Mutations in a nanobody designed against an HTH gntR-type domain-containing protein

The target was a bacterial HTH gntR-type domain-containing protein.

Target sequence: MIIELDMSSDIPIYVQLRNQIVKGIGKGELKADEKLPTVRQLAADAGVNTMTVSKAYQILKNEGFIRTDRRLGAFVADNIDMNKDFCEKLEAELELLSAEACITGMDKETFLNMCS

Starting nanobody, numbered sequentially along the chain: EVQLVESGGGLVEAGGSLRLSCVASGLVSRISVMAWFRQVPGQEREFVSHIAVITNVIYYADSVKGRFTISRDNAKNAMYLQMNELKPDDTAVYYCAAVFRGSETLREPSGYDFWGQGTQVTVSS

Structure prediction before any mutation:
């Protein structure tokens, strides 16, 4: 897994962390039930405070992308219910993106090609 | 302790490429983060990039983002900096740095305990 952070970005670091982990899961670089670094380890390795990483992990847990075990730490979730909620989230996000594309004058074929 | 040896510096024309190497020896199993810094005479050392050994967390300074790529070879205990689209402003002595435990000062020289001797990179216009 490669996590690239950008301190100059307007996107908060905890959002960047969340997004990078989600992408890693979606690309198959992080497998179901794979152990994640501890909050302290990731914070030290990224050079950020532990609250930043803790917030990212809490968001990932609330969204169902990771799970925690009180003895063993954080793991990539193995959860079929994520797929059902994902379709609803996907439709909502695509509706917004397609509206933005329409406002800018992008044709439907161009938009669909970007999605492939 | 840890010893770091840089190589790969040289003279290159603007728009060219160079690949820097840093080989670590000593207590290498304890290194958690490695970094590249650079320094122009009369100025403070400037952060370029860092990479975490285990987690592969990577960070780039804005001035090099998109042009430079940091990587590691764990088997050789080596870190690399591929520098593309070089500009005269990239002219500096490049230093390899390492630390046993990262902190919020990772983008500052004070965040690192071990340093190499540096390798000169000169970019002509």
């Amino acid at each position: 897994m490669i996590i690239e952070l950008d301190m100059s970005s307007d996107i908060p670091i905890y959002v960047q962390l969340r997004n990078q982990i989600v992408k890693g899961i979606g690309k198959g670089e992080l497998k179901a039930d794979e152990k994640l670094p501890t909050v302290r380890q990731l914070a030290a390795d990224a050079g950020v405070n532990t609250m930043t990483v803790s917030k990212a992990y809490q968001i990932l847990k609330n969204e169902g992308f990771i799970r925690t075990d009180r003895r063993l730490g954080a793991f990539v979730a193995d959860n079929i219910d994520m797929n059902k909620d994902f379709c609803e989230k996907l439709e909502a996000e695509l509706e917004l993106l397609s509206a933005e594309a329409c406002i800018t004058g992008m044709d439907k074929e161009t938009f669909l090609n970007m999605c492939s | 302790e840890v010893q770091l040896v840089e190589s790969g510096g040289g003279l290159v024309e603007a728009g060219g490429s160079l690949r820097l190497s840093c080989v670590a020896s000593g207590l290498v199993s304890r290194i958690s983060v490695m970094a590249w810094f650079r320094q122009v005479p009369g100025q403070e050392r400037e952060f370029v990039s860092h990479i975490a050994v285990i987690t592969n967390v990577i960070y780039y300074a804005d001035s090099v983002k998109g042009r430079f790529t940091i990587s590691r070879d764990n088997a050789k205990n080596a870190m690399y900096l591929q520098m593309n689209e070089l500009k005269p402003d990239d002219t500096a002595v490049y230093y390899c740095a390492a630390v046993f435990r990262g902190s919020e000062t990772l983008r500052e020289p004070s965040g690192y305990d071990f340093w190499g001797q540096g390798t000169q990179v000169t970019v002509s216009s």

Every structure and binding outcome described here was computed rather than measured.

1. Gly102Ser added a small polar side chain in CDR3, where the glycine had only grazed target Ala44. The variant was predicted to bind far worse than the parent sequence, at this stage the starting nanobody. It could not be placed on the target with confidence. The loop may have needed a backbone conformation accessible to glycine, or lacked room for a side chain.

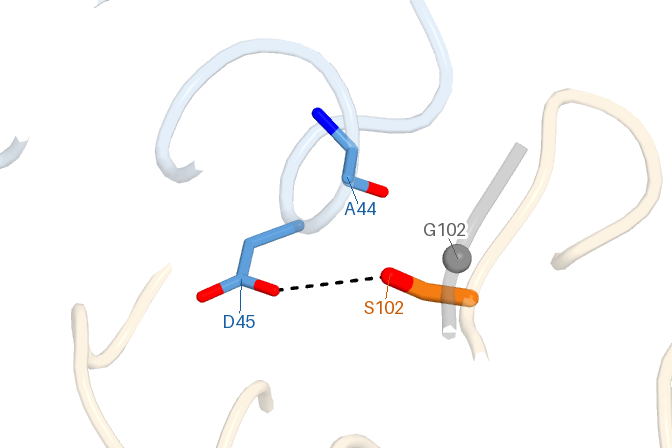
Gly102Ser near target Ala44 and Asp45, with the old side chain gray, the new one orange and target residues blue in the close-ups. Dashes in these pictures mark polar contacts in a single prediction; the discussion ignores those that don't recur across predictions.

2. Ser32Lys placed a positive charge in CDR1, where the serine lay in marginal contact with target Asp45. The nanobody carrying it underperformed the parent sequence in predicted binding. Lys32 still only brushed Asp45, although binder Lys65 gained packing against target Asp6. No salt bridge to Asp45 appeared, which suggested that a nearby opposite charge was of little use without suitable geometry.

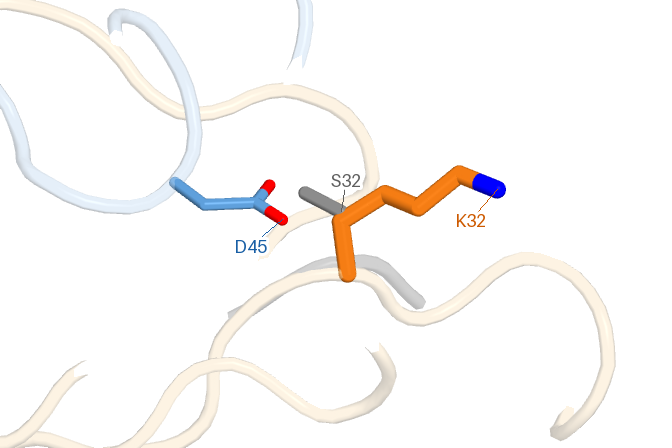
Ser32Lys beside target Asp45.

3. Arg107Asn shortened a CDR3 residue that had packed against target Gly47 and hydrogen-bonded to the backbone of Ala46 and Gly47. The mutation was computed to destabilize binding. Asn107 kept no persistent contact, and a new hydrogen bond from binder His50 to the backbone of target Asp45 did not compensate. Asparagine can donate hydrogen bonds, but probably lacked the reach to do so here.

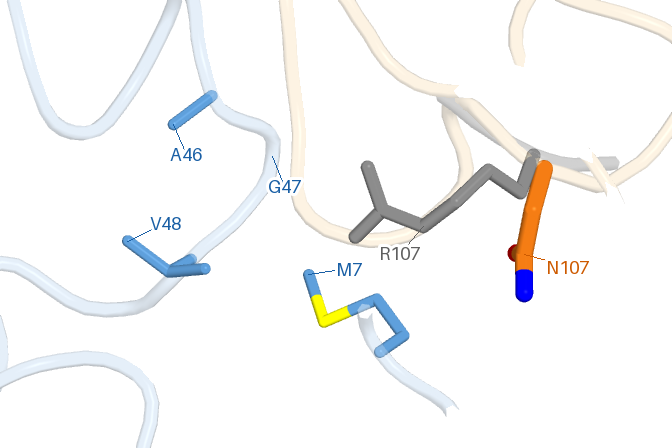
Arg107Asn with target Met7, Ala46, Gly47 and Val48.

4. Ala52Arg introduced a long, charged side chain in CDR2, where the alanine had rested against target Asp45. It hurt predicted binding severely, and no reliable bound arrangement emerged. The methyl group had probably occupied a tight space against the target helix, where arginine could not fit despite its complementary charge.

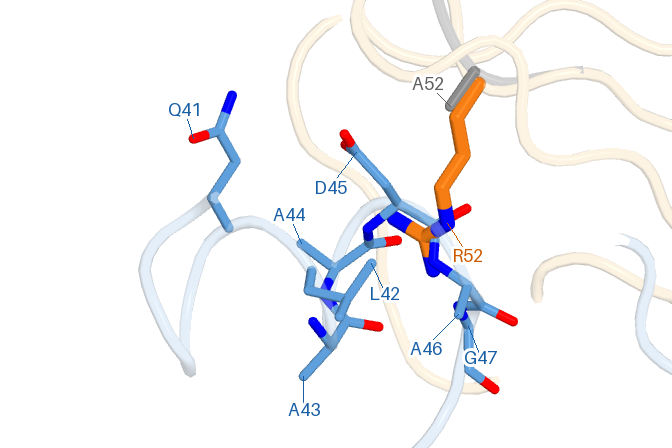
Ala52Arg, overlaid on the parent's pose, with target residues Gln41 through Gly47.

5. Tyr59Val removed a CDR2 aromatic side chain that had lain against target Leu5, Asp6 and Met7 and hydrogen-bonded to the Met7 backbone. The variant was predicted to bind better and became the parent sequence. Val59 touched only Met7. Binder Arg107 shifted its packing from target Gly47 to Met7, and binder His50 gained a hydrogen bond to the target Asp45 backbone. The smaller residue may have let Met7 settle between CDR2 and CDR3, while its β-branching suited an extended backbone.

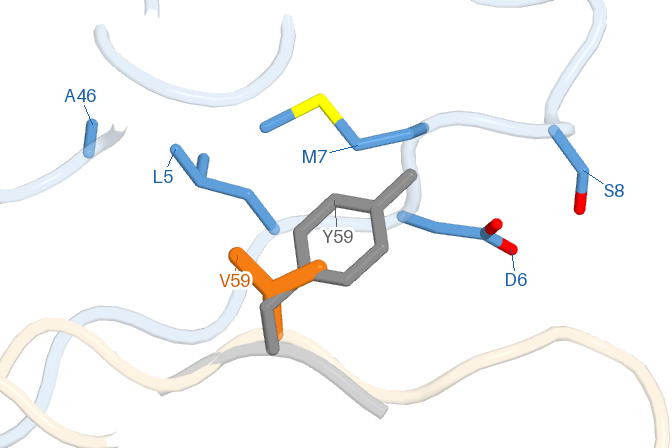
Tyr59Val with target Leu5, Asp6, Met7, Ser8 and Ala46.

6. Val28Thr exchanged a methyl group for a hydroxyl at a CDR1 position with no lasting target contact. This nanobody roughly matched the parent sequence in predicted binding and was not carried forward. Thr28 also stayed clear of the target, so the added polarity presumably had little bearing on the interface.

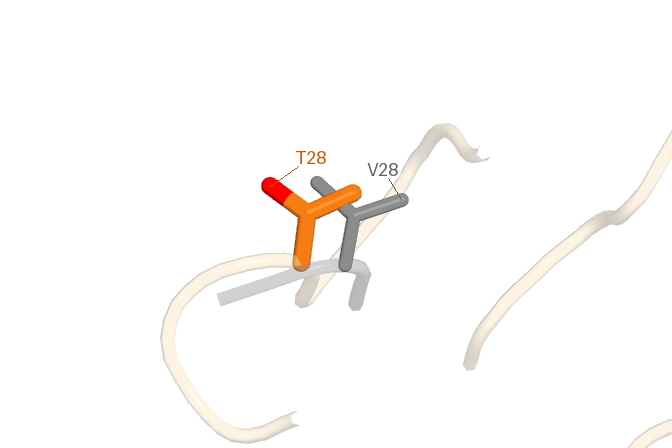
Val28Thr, with no target residue near enough to be drawn.

7. Arg107Val replaced the binder arginine that now packed against target Met7 while hydrogen-bonding to the Ala46 and Gly47 backbone. The computed effect on binding was destabilizing. Val107 made no sustained contact, and the bond between binder His50 and target Asp45 disappeared. Both a polar and a nonpolar short side chain had thus fallen behind arginine, suggesting a need for its length and its hydrogen-bond donors, which suit the carbonyls exposed at the end of a helix.

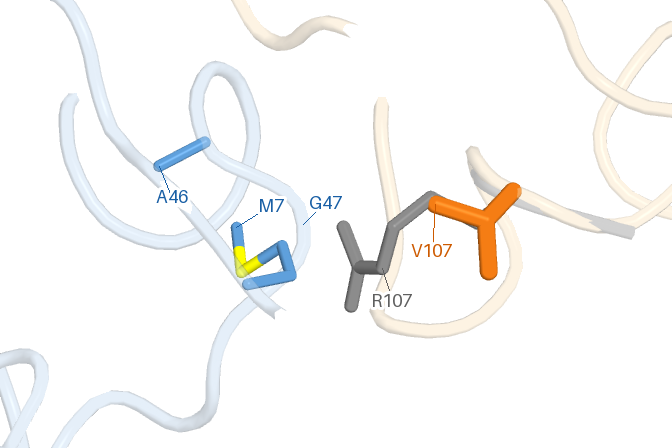
Arg107Val with target Met7, Ala46 and Gly47.

8. Ser103Gly removed a CDR3 side chain at a position that had lightly touched target Ala44 and Gly47. Predicted binding was essentially unchanged, and the serine was kept. Gly103 formed a backbone-to-backbone hydrogen bond with target Ala44 and binder Leu106 gained packing on target Asp45, while binder His50 lost its bond to that residue. The serine side chain apparently contributed little.

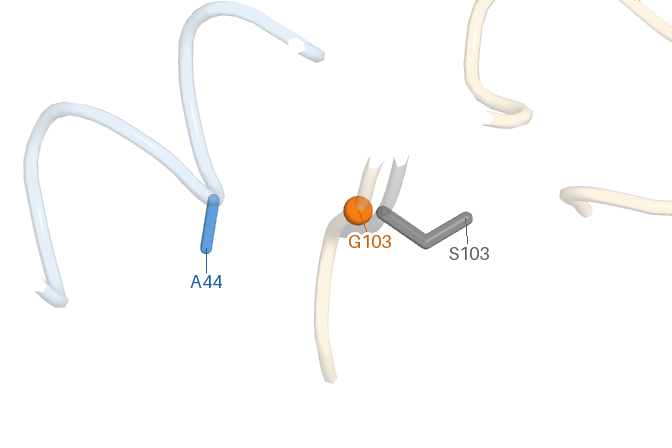
Ser103Gly beside target Ala44.

9. Gly102Ile put a bulky, branched residue in place of the CDR3 glycine at the edge of target Ala44. The variant was predicted to bind far worse, and its position on the target remained uncertain. Serine and isoleucine differ in size and polarity, so their shared outcome pointed to a requirement for glycine itself, whether for space or for backbone freedom.

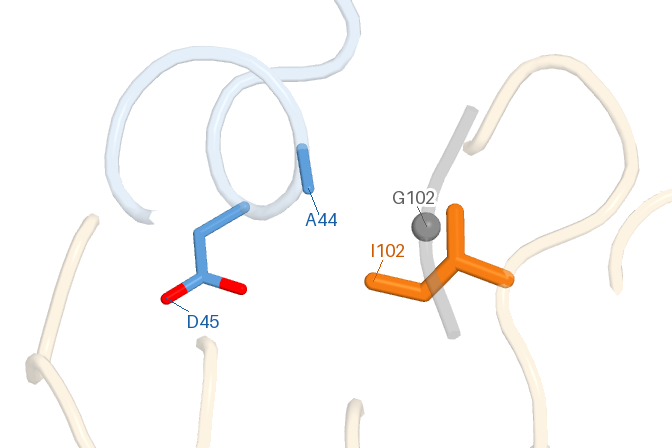
Gly102Ile near target Ala44 and Asp45.

10. Ile58Leu altered a CDR2 residue that had packed against target Ile2 and paired, backbone to backbone, with Ile3 and Leu5. The resulting nanobody was about level with the parent sequence in predicted binding and was set aside. Leu58 preserved these interactions and added contact with target Glu4, while the bond from binder His50 to target Asp45 was lost. Main-chain pairing probably mattered more here than side-chain branching.

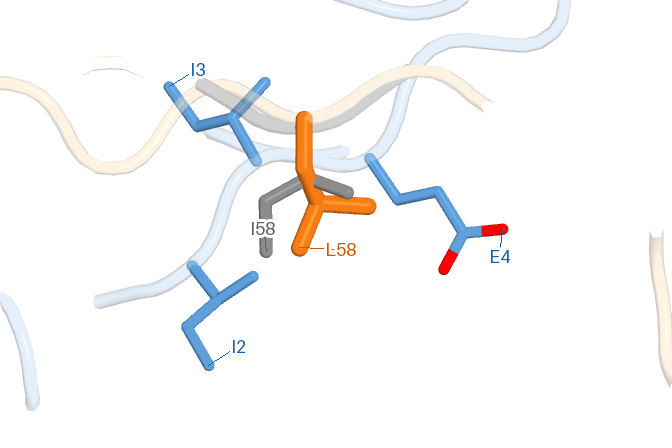
Ile58Leu with target Ile2, Ile3 and Glu4.

11. Leu106Tyr enlarged a CDR3 residue that had packed against target Gly47. The mutation was computed to be strongly destabilizing for binding. Tyr106 touched both Ala46 and Gly47, but contacts along the target's N-terminal strand changed: binder Ile58 moved its packing from target Ile2 to Glu4, and binder Tyr60 lost Glu4. The ring may have shifted the whole nanobody, although the contacts alone did not explain so large a loss.

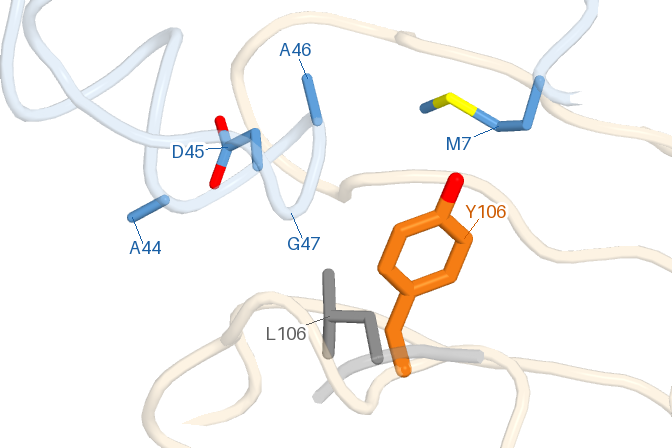
Leu106Tyr with target Met7 and Ala44 through Gly47.

12. Asn56Leu made a CDR2 residue nonpolar where it had packed against target Ile2. It made little difference to predicted binding and was not retained. Leu56 kept that packing and added a backbone hydrogen bond with target Ile3. Binder His50 exchanged its bond to target Asp45 for packing on Ala46. These small gains and losses may have offset one another.

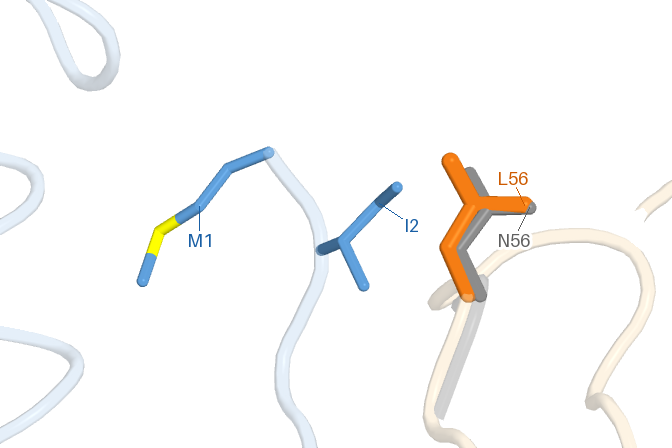
Asn56Leu with target Met1 and Ile2.

13. Ile58Val trimmed one carbon from the binder residue that lay against target Ile2 and paired with the Ile3 and Leu5 backbone. The variant was predicted to bind about as well as the parent sequence, which stayed in place. Like leucine, valine kept these contacts and also touched target Glu4. The equivalence of three aliphatic residues supported a mainly backbone-based role.

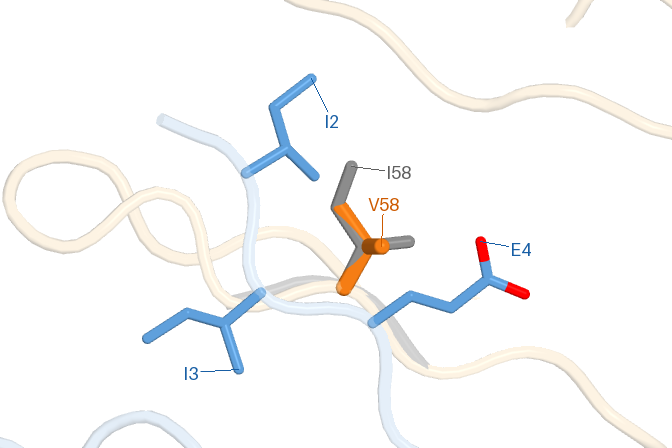
Ile58Val with target Ile2, Ile3 and Glu4.

14. Asn56Tyr brought an aromatic ring to the binder position that contacted target Ile2. This nanobody also matched the parent sequence in predicted binding, and asparagine remained. Tyr56 still packed on Ile2; binder Glu104 gained a hydrogen bond to target Asn49, and binder His50 lost its bond to target Asp45. Tolerance of an amide, an aliphatic chain and a ring suggested an open site at the rim of the interface.

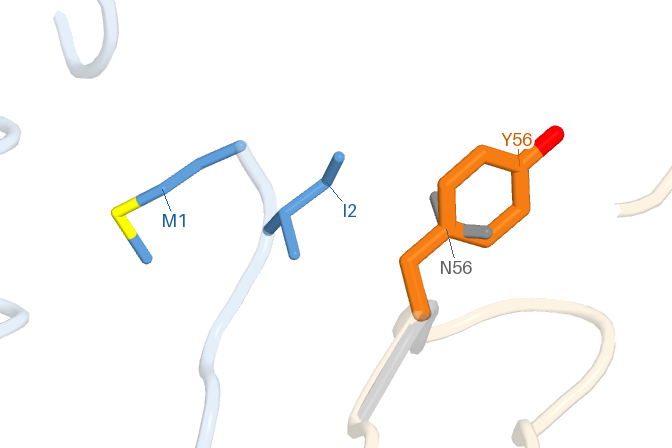
Asn56Tyr with target Met1 and Ile2.

15. Ile54Leu swapped isomers at a CDR2 position that had no stable hold on the target. The computed effect on binding was neutral, and the mutation was not adopted. Leu54 likewise made no steady contact, so there was probably no close fit for the change in shape to improve or disturb.

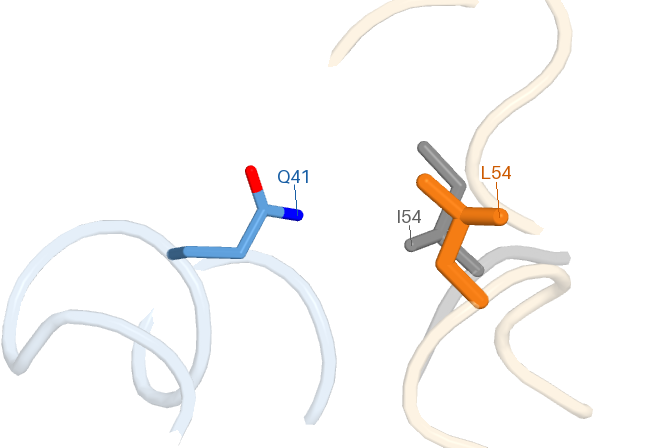
Ile54Leu near target Gln41.

16. Thr55Leu replaced a CDR2 residue that had packed against target Pro37 and Asp45 and hydrogen-bonded to Asp45. It helped predicted binding, and the variant became the parent sequence. Leu55 packed against target Ile3 and Pro37 and formed a backbone hydrogen bond with Ile3, while binder Ile54 also reached Pro37. Target Asp45 lost its bond to binder His50 and its packing with Val57, but gained a hydrogen bond from binder Ser32 and packing from Val33. Leucine probably suited the nonpolar patch better, with CDR1 taking over at the aspartate.

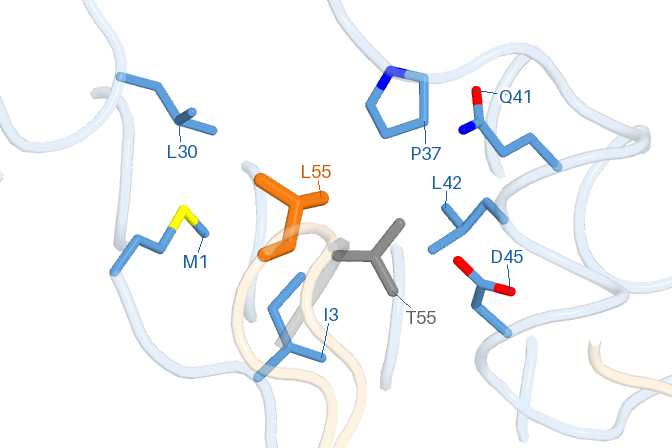
Thr55Leu with target Met1, Ile3, Leu30, Pro37, Gln41, Leu42 and Asp45.

17. Val33Ala shortened the CDR1 residue that now packed against target Asp45. The variant was predicted to bind worse, and valine was retained. Ala33 made no steady contact and binder Ser32 lost its hydrogen bond to Asp45, although binder Glu104 gained one to the backbone of target Asn49. The valine had probably both covered the aspartate and helped position the neighboring serine.

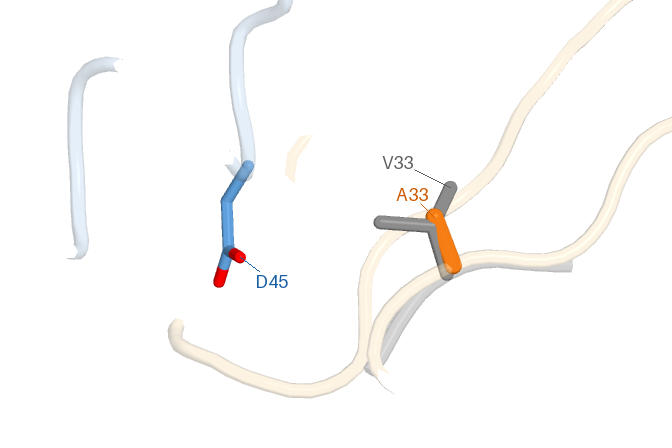
Val33Ala beside target Asp45.

The best design overall carried Tyr59Val and Thr55Leu. It was predicted to bind better than the starting nanobody, and its interface was modelled with confidence.

Final sequence: EVQLVESGGGLVEAGGSLRLSCVASGLVSRISVMAWFRQVPGQEREFVSHIAVILNVIVYADSVKGRFTISRDNAKNAMYLQMNELKPDDTAVYYCAAVFRGSETLREPSGYDFWGQGTQVTVSS

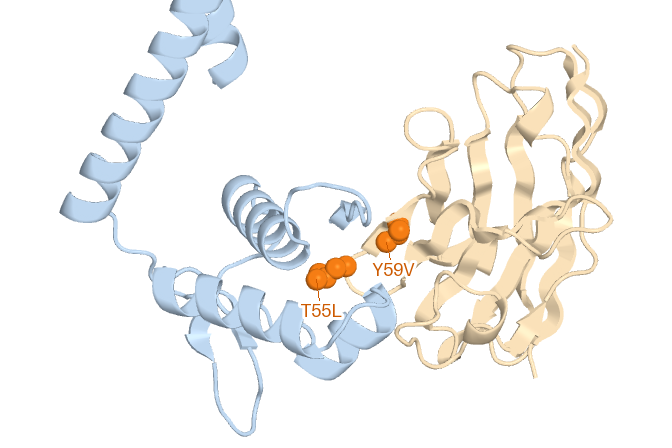
The final complex, with the target pale blue, the binder pale orange and side chains that differ from the start as orange spheres.

Along the target's N-terminal strand, the predictions favored CDR2 backbone pairing with Ile3 and Leu5, supported by aliphatic side chains. Binder Leu55 covered target Ile3 and Pro37, Val57 met Ile3, Leu5 and Ala46, and a compact Val59 suited Met7 better than tyrosine did. Binder position 58 accepted isoleucine, leucine or valine, and the mutations tried at 28, 54, 56 and 103 mattered little. In the framework, binder Tyr60 packed on target Glu4, Lys65 formed a salt bridge with Asp6, and Asp62 hydrogen-bonded to Ser8 despite lying near the like charge of Asp6. These framework residues were not varied.

Around the end of the target helix at Asp45, the predictions favored close-fitting binder residues: Ser32 as a hydrogen-bond partner, Val33 and a small Ala52 for packing, and Leu106 against Asp45 and Gly47. They also favored glycine at 102 and the long Arg107, which reached the backbone of target Ala46 and Gly47. They disfavored side chains at binder position 102, shorter residues at 33 or 107, an aromatic ring at 106, and long cations at 32 or 52, however near those positions lay to the target's aspartate.